Tuning a minibinder against a Lysobacter DUF1877 protein

The target is a DUF1877 domain-containing protein from Lysobacter. Its binding site is built mostly from loops and combines aromatic side chains with several acidic ones.

The target sequence: MGMTWSATAVDAQRTAALLRAPQQIIETLYAGYDADKAAGRVAYLDKAWHAIHFVLNQSAWEGEPPWNWAIFGGEPVSQDPDEDAPRHVPADHVRQIAAALATLPADEFARRYDAQALADADIYPDVIWLRDGDEAKDYVVSYYAELIGFYTDAAARGDSVFTSIG

The starting minibinder, 65 residues long: MSRRERIYRRAMRLARAYHGGDTQKIFFSSIRLRILIHRYFDAHPNVNDAQEADLMARASAIIRS

Modelled complex:
């Protein structure tokens, strides 16, 4: 059991509908998950999200736009402290993220990957970077490649994105 | 410092972030707290439901203070 990152790309009309009822966003996206996934509108990074952020930003939690938006962008849709509210990344930020990721293809990202640096920065999940070696690297790089494709396609459609860490 | 103490200190930071109303501080404090809680349960696989509920109730009480 662990903390996993997922995102759904949503067109402008559906975005407006979701934002009118923010308390229902989680349930609505969950109910539509299979259709959204079949349409290529879902990204699931499993537990790779913190390592991806670190490689993009060279920091566990900090960074510069639009690089720090790839994992942690947007604003929460709800202020309820008892909920892990999804965050909404507006379409103009989605375009900036996509443009930035297009300049860093997966093979260049892989050359930046440093297992010792991840371990030293206490990147979640903290035990696997040194323990699992190249398997952990391949795991992170493959999810980053999926993230590039996700944002590229979302930007081309004019979508906004809802992210959650669940 | 114990793993439980780290959790309670992070919960205090989250409480302060809520009082300050800074949505970015709230978000990052919440993530860091969740990571510490996951690490605690990973390190203590024999924790029962009552012990888990007690930890979560104490953390929640701090957050709402």
């Amino acid at each position: 059991m662990g903390m996993t990152w997922s995102a759904t790309a949503v067109d402008a009309q559906r975005t407006a509908a979701l934002l009118r009822a923010p308390q229902q966003i989680i349930e609505t996206l969950y109910a539509g998950y299979d259709a959204d996934k079949a349409a290529g509108r879902v990204a699931y990074l499993d537990k790779a999200w913190h390592a991806i952020h670190f490689v993009l930003n060279q920091s566990a939690w900090e960074g510069e736009p639009p690089w720090n938006w790839a994992i942690f962008g947007g604003e929460p849709v709800s202020q309820d402290p008892d909920e892990d509210a999804p965050r909404h990344v507006p379409a103009d930020h989605v375009r900036q993220i996509a443009a930035a990721l297009a300049t860093l293809p997966a093979d260049e990202f892989a050359r930046r990957y440093d297992a010792q640096a991840l371990a030293d920065a206490d990147i979640y999940p903290d035990v696997i970077w040194l323990r699992d070696g190249d398997e952990a690297k391949d795991y992170v790089v493959s999810y980053y490649a999926e993230l590039i494709g996700f944002y590229t396609d979302a930007a081309a459609r004019g979508d906004s994105v809802f992210t959650s860490i669940g | 410092m114990s793993r439980r103490e780290r959790i309670y200190r992070r919960a205090m930071r989250l409480a302060r972030a809520y009082h300050g109303g800074d949505t970015q501080k709230i978000f990052f404090s919440s993530i860091r707290l969740r990571i510490l809680i996951h690490r605690y349960f990973d390190a203590h696989p024999n924790v029962n439901d009552a012990q888990e509920a007690d930890l979560m109730a104490r953390a929640s009480a701090i957050i709402r203070s």

The binder's second helix lies across the target's Met3, Trp49, Trp61, Phe72 and Tyr124, while its first helix touches target Pro81. Every structure and binding outcome here is predicted by computation, and none is measured. Each design makes substitutions in the best binder so far, called the reference, and is compared with it.

What does F27Y do, given that binder Phe27 rests against the target's Phe72 and Arg87? Computed binding goes down. Tyrosine keeps both neighbours, so the contacts do not explain the loss, though its added hydroxyl may be awkward to accommodate.

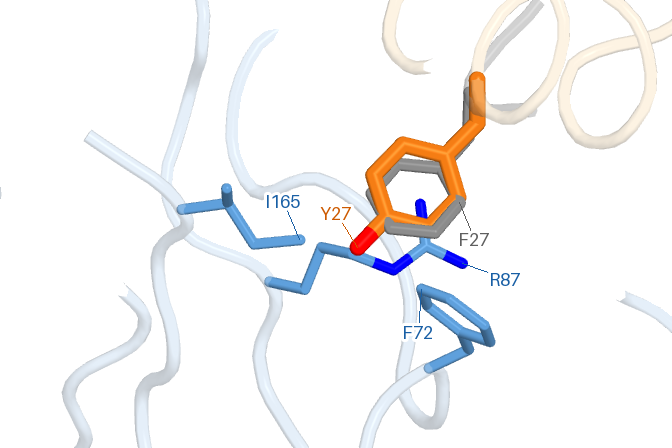
F27Y beside target Phe72 and Arg87, with the old side chain in gray, the new one in orange and target residues in blue. Throughout, dashed lines are the polar contacts of just the one model drawn; a bond that most other predictions lack is treated as absent in the text.

How does I31Q/R34M fare? Binder Ile31 sits against target Trp49, Trp61 and Phe72, while Arg34 touches target Met3, forms a salt bridge with Asp84 and hydrogen-bonds to the Ile165 backbone. Computed binding goes down sharply, and no reliable bound arrangement emerges. Placing a polar amide among aromatic rings and removing arginine's polar bonds could both be costly.

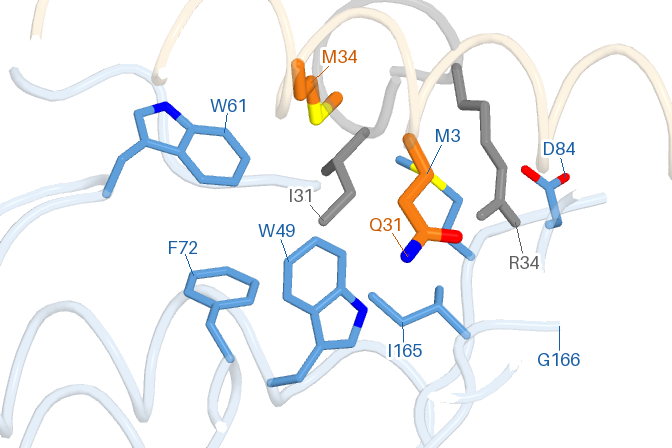
I31Q/R34M among target Met3, Trp49, Trp61, Phe72 and Asp84.

What if R34E alone reverses the charge that pairs with target Asp84? There is a large drop in computed binding. Glutamate still touches target Met3, but the salt bridge and backbone hydrogen bond are gone. Its negative charge now lies close to Asp84, which probably repels it.

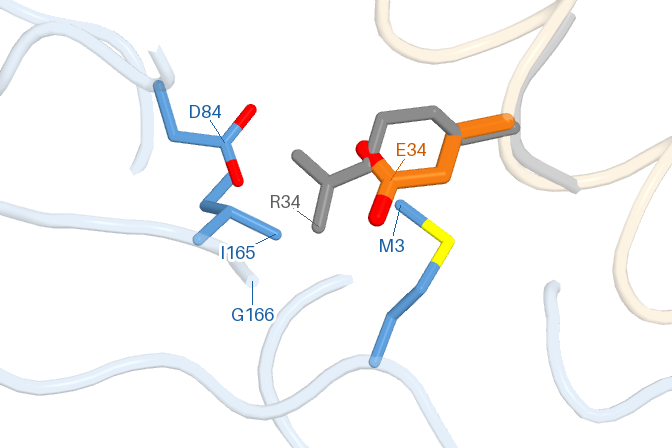
R34E with target Met3, Asp84 and Ile165.

What happens when F27T puts a small polar side chain in place of the ring beside target Phe72 and Arg87? Computed binding goes far down. Threonine touches and hydrogen-bonds to Arg87 but misses Phe72, and binder Gln24 loses its own bond to Arg87. The new hydrogen bond seems a poor trade for aromatic packing.

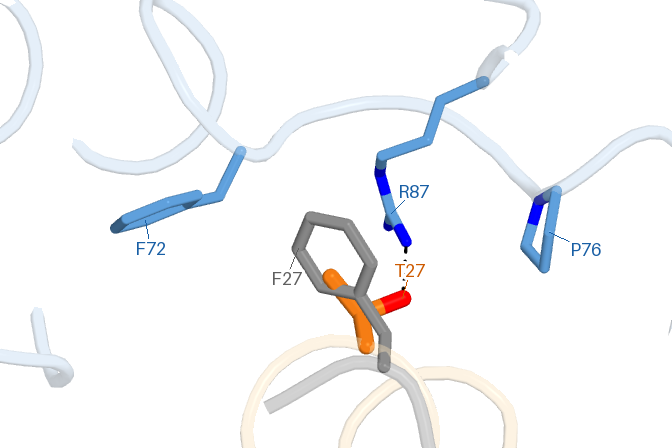
F27T near target Phe72, Pro76 and Arg87.

How about F27Y/R34H, changing both the ring at target Phe72 and the arginine at target Asp84? The pair sends computed binding steeply down. Tyr27 keeps the ring's contacts, but His34 retains only target Met3, which binder Ile35 stops touching. Since F27Y alone costs less, the shorter, mostly neutral histidine probably adds to the damage.

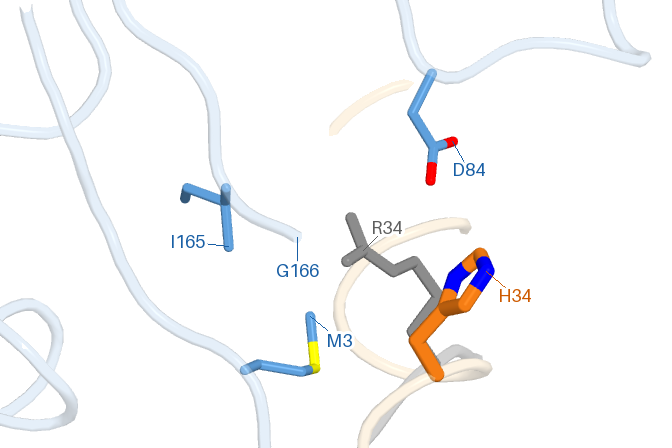
R34H with target Met3, Asp84 and Ile165.

What comes of R32H/R34K, where binder Arg32 leans on target Trp61 and Arg34 links target Asp84 and Ile165? Computed binding goes down by a wide margin. His32 stays against Trp61 and adds a hydrogen bond, while Lys34 keeps the salt bridge but lacks the backbone bond. Charge alone may be insufficient at position 34, although His32 could share the blame.

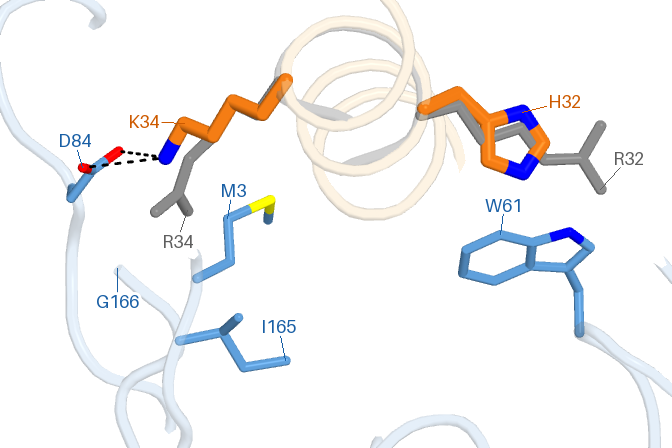
R32H/R34K alongside target Trp61, Asp84 and Ile165.

What does resizing two isoleucines with I31V/I35W do? Binder Ile31 meets the target's aromatic cluster, and Ile35 meets target Met3, Trp61 and Tyr124. Computed binding falls heavily, leaving the binder's placement uncertain. Valine may underfill one space, tryptophan may crowd the other, or both.

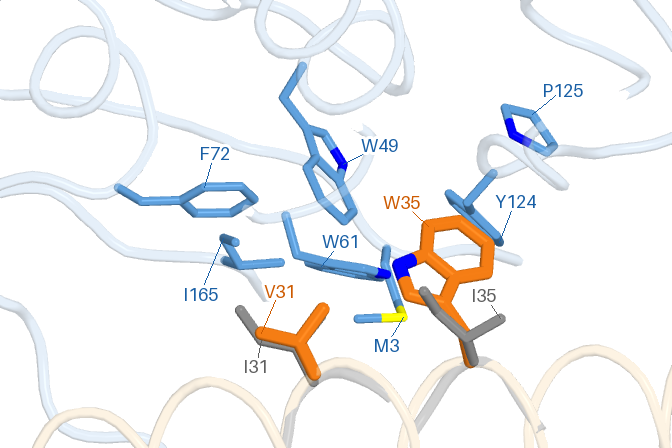
I31V/I35W overlaid on the reference pose, with target Met3, Trp49, Trp61, Phe72 and Tyr124.

On the first helix, what does Y18L do to a binder tyrosine that touches target Pro81? Computed binding holds about steady. Leucine touches the same proline, suggesting that this contact needs neither a ring nor a hydroxyl. The starting design remains the reference.

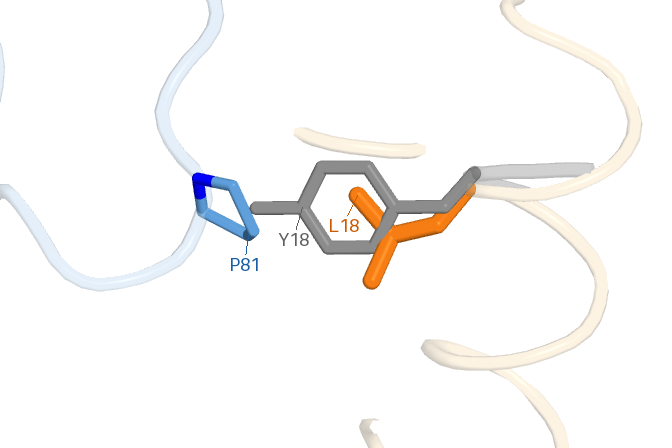
Y18L next to target Pro81.

Where does I31Y/R32L lead, with binder Ile31 among the target's aromatic rings and Arg32 on target Trp61? Computed binding goes down a long way, and the prediction settles on no convincing complex. Tyrosine may be too bulky for position 31, but this design cannot separate the two substitutions.

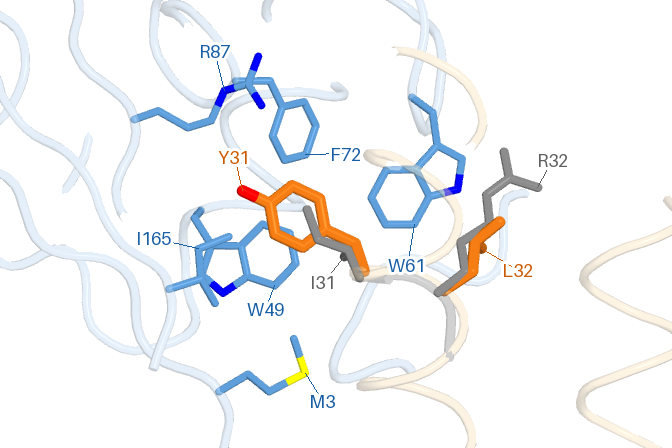
I31Y/R32L among target Trp49, Trp61 and Phe72.

What about F28L, which replaces a binder ring lying against target Trp61 and Phe72? Computed binding goes up, and this design becomes the reference. Leu28 keeps Phe72, while its contact with Trp61 appears less consistent. Binder Gln24 gains a hydrogen bond to the Phe72 backbone, and Ile31 now reaches target Met3. A smaller hydrophobic side chain may let the helix settle more snugly.

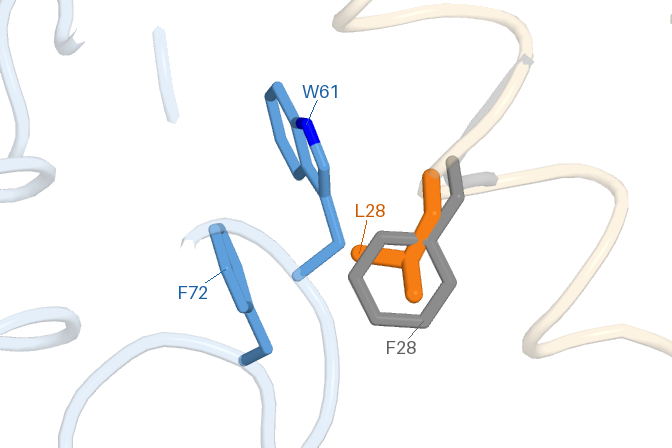
F28L beside target Trp61 and Phe72.

With Leu28 in place, how does F27D/R39Q perform? Binder Phe27 contacts target Phe72 and Arg87, and Arg39 forms salt bridges with target Asp122 and Asp126. Computed binding plunges, and no dependable pose remains. The likely costs are a charge where a ring used to pack and a neutral residue facing two acids.

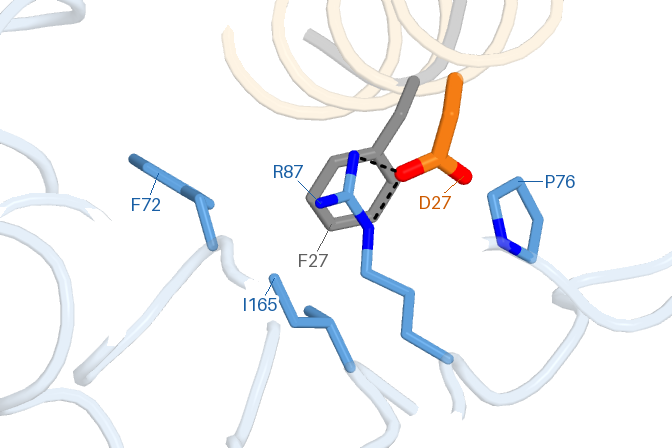
F27D near target Phe72, Pro76 and Arg87.

And F27Q alone, swapping the ring at target Phe72 and Arg87 for an uncharged amide? This also takes computed binding far down, with no trustworthy contacts to inspect. Together with the threonine result, it suggests that position 27 needs a broad packing surface.

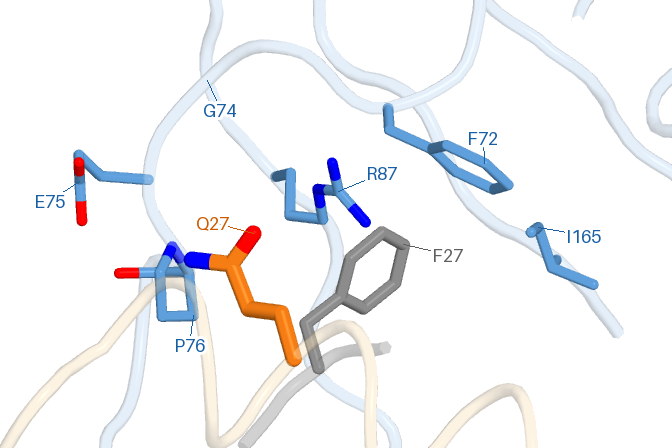
F27Q with target Phe72, Glu75, Pro76 and Arg87.

What follows from F27Y/R32L, changing that same ring and the binder arginine on target Trp61? Computed binding rises, so both substitutions join Leu28 in the reference. Each new side chain keeps its predecessor's partners. Elsewhere, binder Tyr8 gains a hydrogen bond to target Asp84, and Arg16 replaces Tyr18 against target Pro81. Binder His38 leaves target Met3, and Arg39 loses its bond to the backbone of target Asp122.

Leucine plausibly suits the tryptophan's nonpolar face better than arginine does. F27Y alone lowers computed binding in the starting design, which points toward R32L, but the background now differs and R32L is never tested alone.

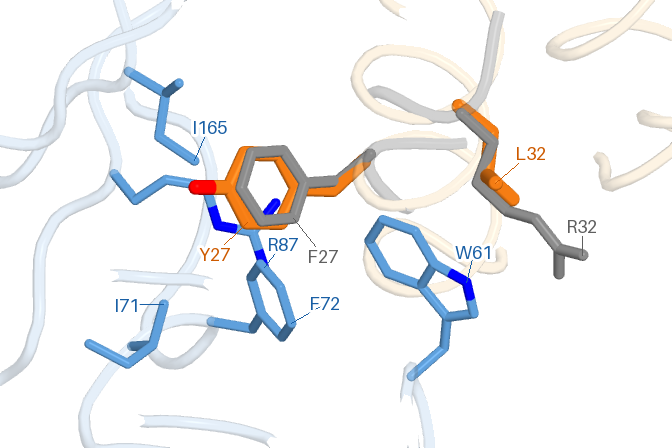
F27Y/R32L alongside target Trp61, Phe72 and Arg87.

What is the effect of S30A/L32I, when binder Ser30 only grazes target Asp84 and Leu32 lies on target Trp61? Computed binding goes down steeply. Ala30 has no lasting partner, and Ile32 still meets Trp61. Binder Tyr8 and Arg16 lose their hold on target Asp84 and Pro81, while Tyr18 and His38 regain earlier contacts. Isoleucine's branching near the backbone might shift the fit, though losing serine could matter too.

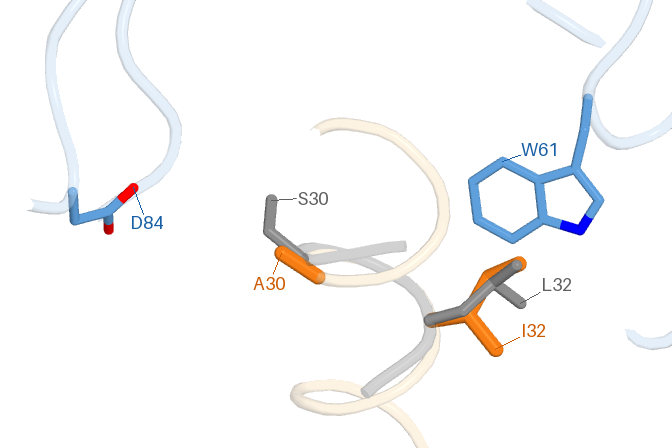
S30A/L32I with target Trp61 and Asp84.

How does the interface respond to L28E, at the binder leucine bordering target Trp61 and Phe72? A large fall in computed binding follows, and the binder cannot be placed with confidence. Glutamate would probably have to shed water beside these rings without gaining a compensating charge partner.

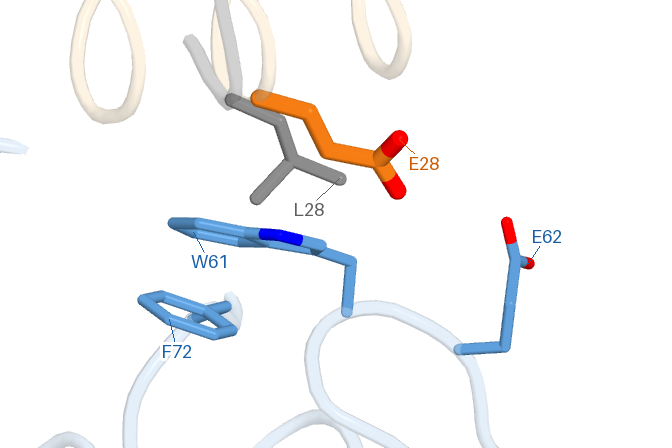
L28E near target Trp61, Glu62 and Phe72.

What does I31F/R39A bring? Binder Ile31 now touches target Met3, Trp49, Trp61, Phe72 and Ile165, while Arg39 pairs with target Asp122 and Asp126. Computed binding goes far down, with no clear docking arrangement. Phenylalanine may overfill a tight space, and alanine cannot form salt bridges, so either could be responsible.

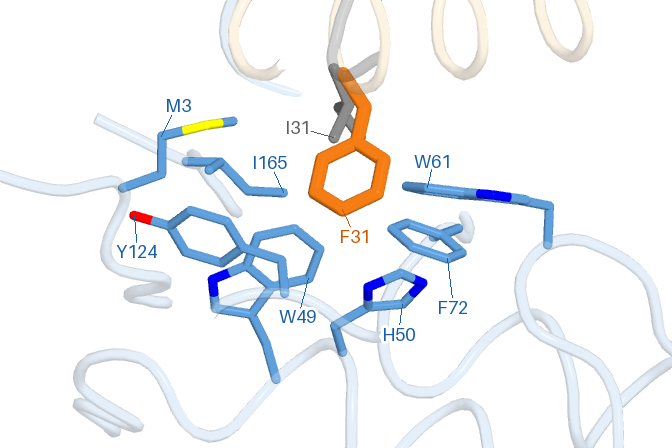
I31F overlaid on the reference pose, with target Met3, Trp49, Trp61, Phe72 and Ile165.

What about R9E/I35R, where binder Arg9 has no regular target partner and Ile35 nestles against target Met3, Trp61 and Tyr124? Computed binding drops greatly, and the modelled complex is unreliable. A long, charged side chain in the hydrophobic surroundings of position 35 is a likely cause, though Glu9 might also sit poorly near the target's acidic loop.

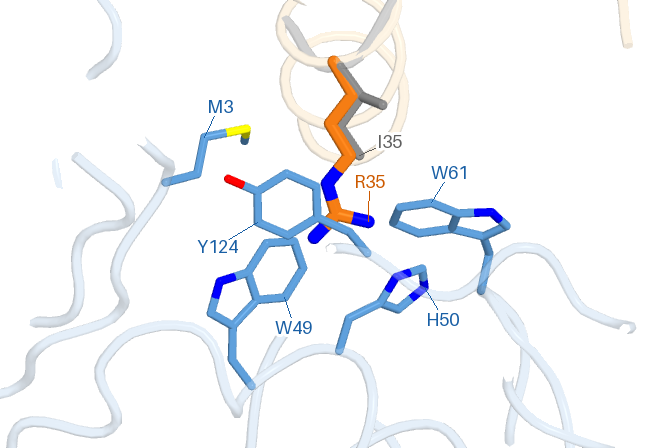
I35R overlaid on the reference pose, with target Met3, Trp61 and Tyr124.

How does L32F/R34N compare? In this reference, binder Leu32 contacts target Trp61, while Arg34 touches target Met3 and Ile165 and bonds to the latter's backbone. Computed binding goes down sharply. Phe32 keeps Trp61, but Asn34 holds only Met3, and binder Tyr8 and Arg16 lose target Asp84 and Pro81. Asparagine is probably too short for the backbone bond, and the larger ring at 32 may also disturb the fit.

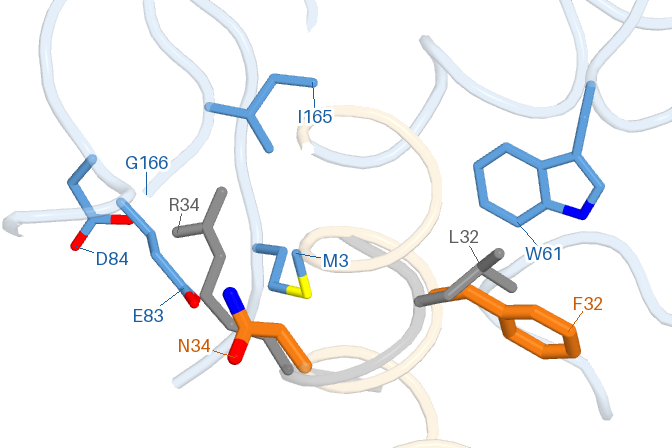
L32F/R34N among target Met3, Trp61, Asp84 and Ile165.

What happens with R16H/H38M? Binder Arg16 touches target Pro81 and hydrogen-bonds to the Glu83 backbone, while His38 just brushes target Met1. Computed binding goes up, and both substitutions are kept. His16 lies against target Gln79 and Pro81, and Met38 reaches target Tyr124. Binder Arg9 gains a salt bridge to target Asp84 and a bond to the Pro81 backbone, and binder Arg13 also meets Pro81, although Ile35 leaves target Trp61. Better packing at either edge of the site could explain the gain.

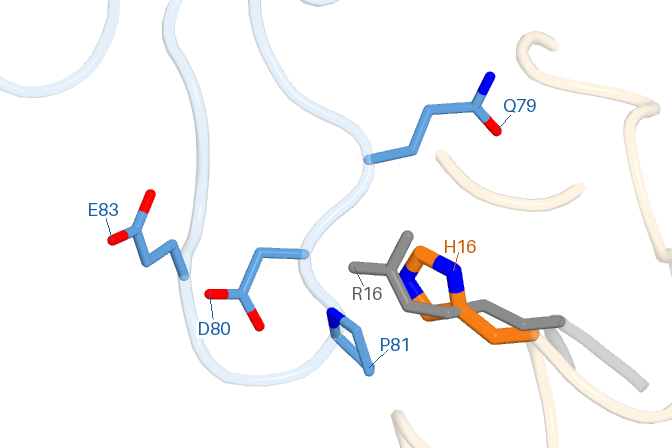
R16H beside target Gln79, Asp80, Pro81 and Glu83.

The best design overall carries R16H/F27Y/F28L/R32L/H38M, and its computed binding is far above that of the start, with a confidently predicted interface.

Its sequence: MSRRERIYRRAMRLAHAYHGGDTQKIYLSSILLRILIMRYFDAHPNVNDAQEADLMARASAIIRS

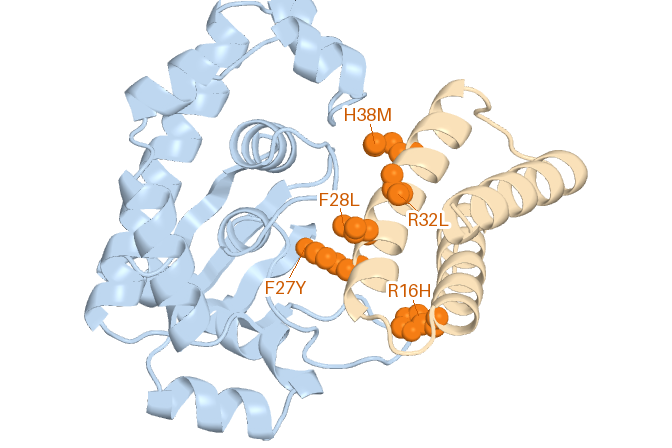
The whole final complex, with the target in pale blue, the binder in pale orange and side chains that differ from the start as orange spheres.

For this target, the predictions favor a helix that presents medium-sized hydrophobic side chains to the aromatic patch. Binder Ile31 sits at the centre, Leu28 and Leu32 cover target Trp61, and Ile35 and Met38 meet target Tyr124. Position 27 does best with an aromatic ring against target Phe72 and Arg87, with tyrosine favored only in the company of Leu28 and Leu32.

Around that core, they favor binder Arg34 reaching the backbone of target Ile165 and Gly166, and Arg39 pairing with target Asp122 and Asp126, although position 39 is never changed alone. Binder Gln24 adds hydrogen bonds, while Tyr8, Arg9, Arg13 and His16 engage the acidic loop around target Pro81. Binder position 18 accepts leucine as well as tyrosine in the starting design.

The predictions argue most directly against acids at 28 or 34 and nonaromatic polar residues at 27. Paired substitutions also suggest avoiding changes in size or polarity at 31, bulk or charge at 35, and any of the tested replacements for Arg34, even lysine.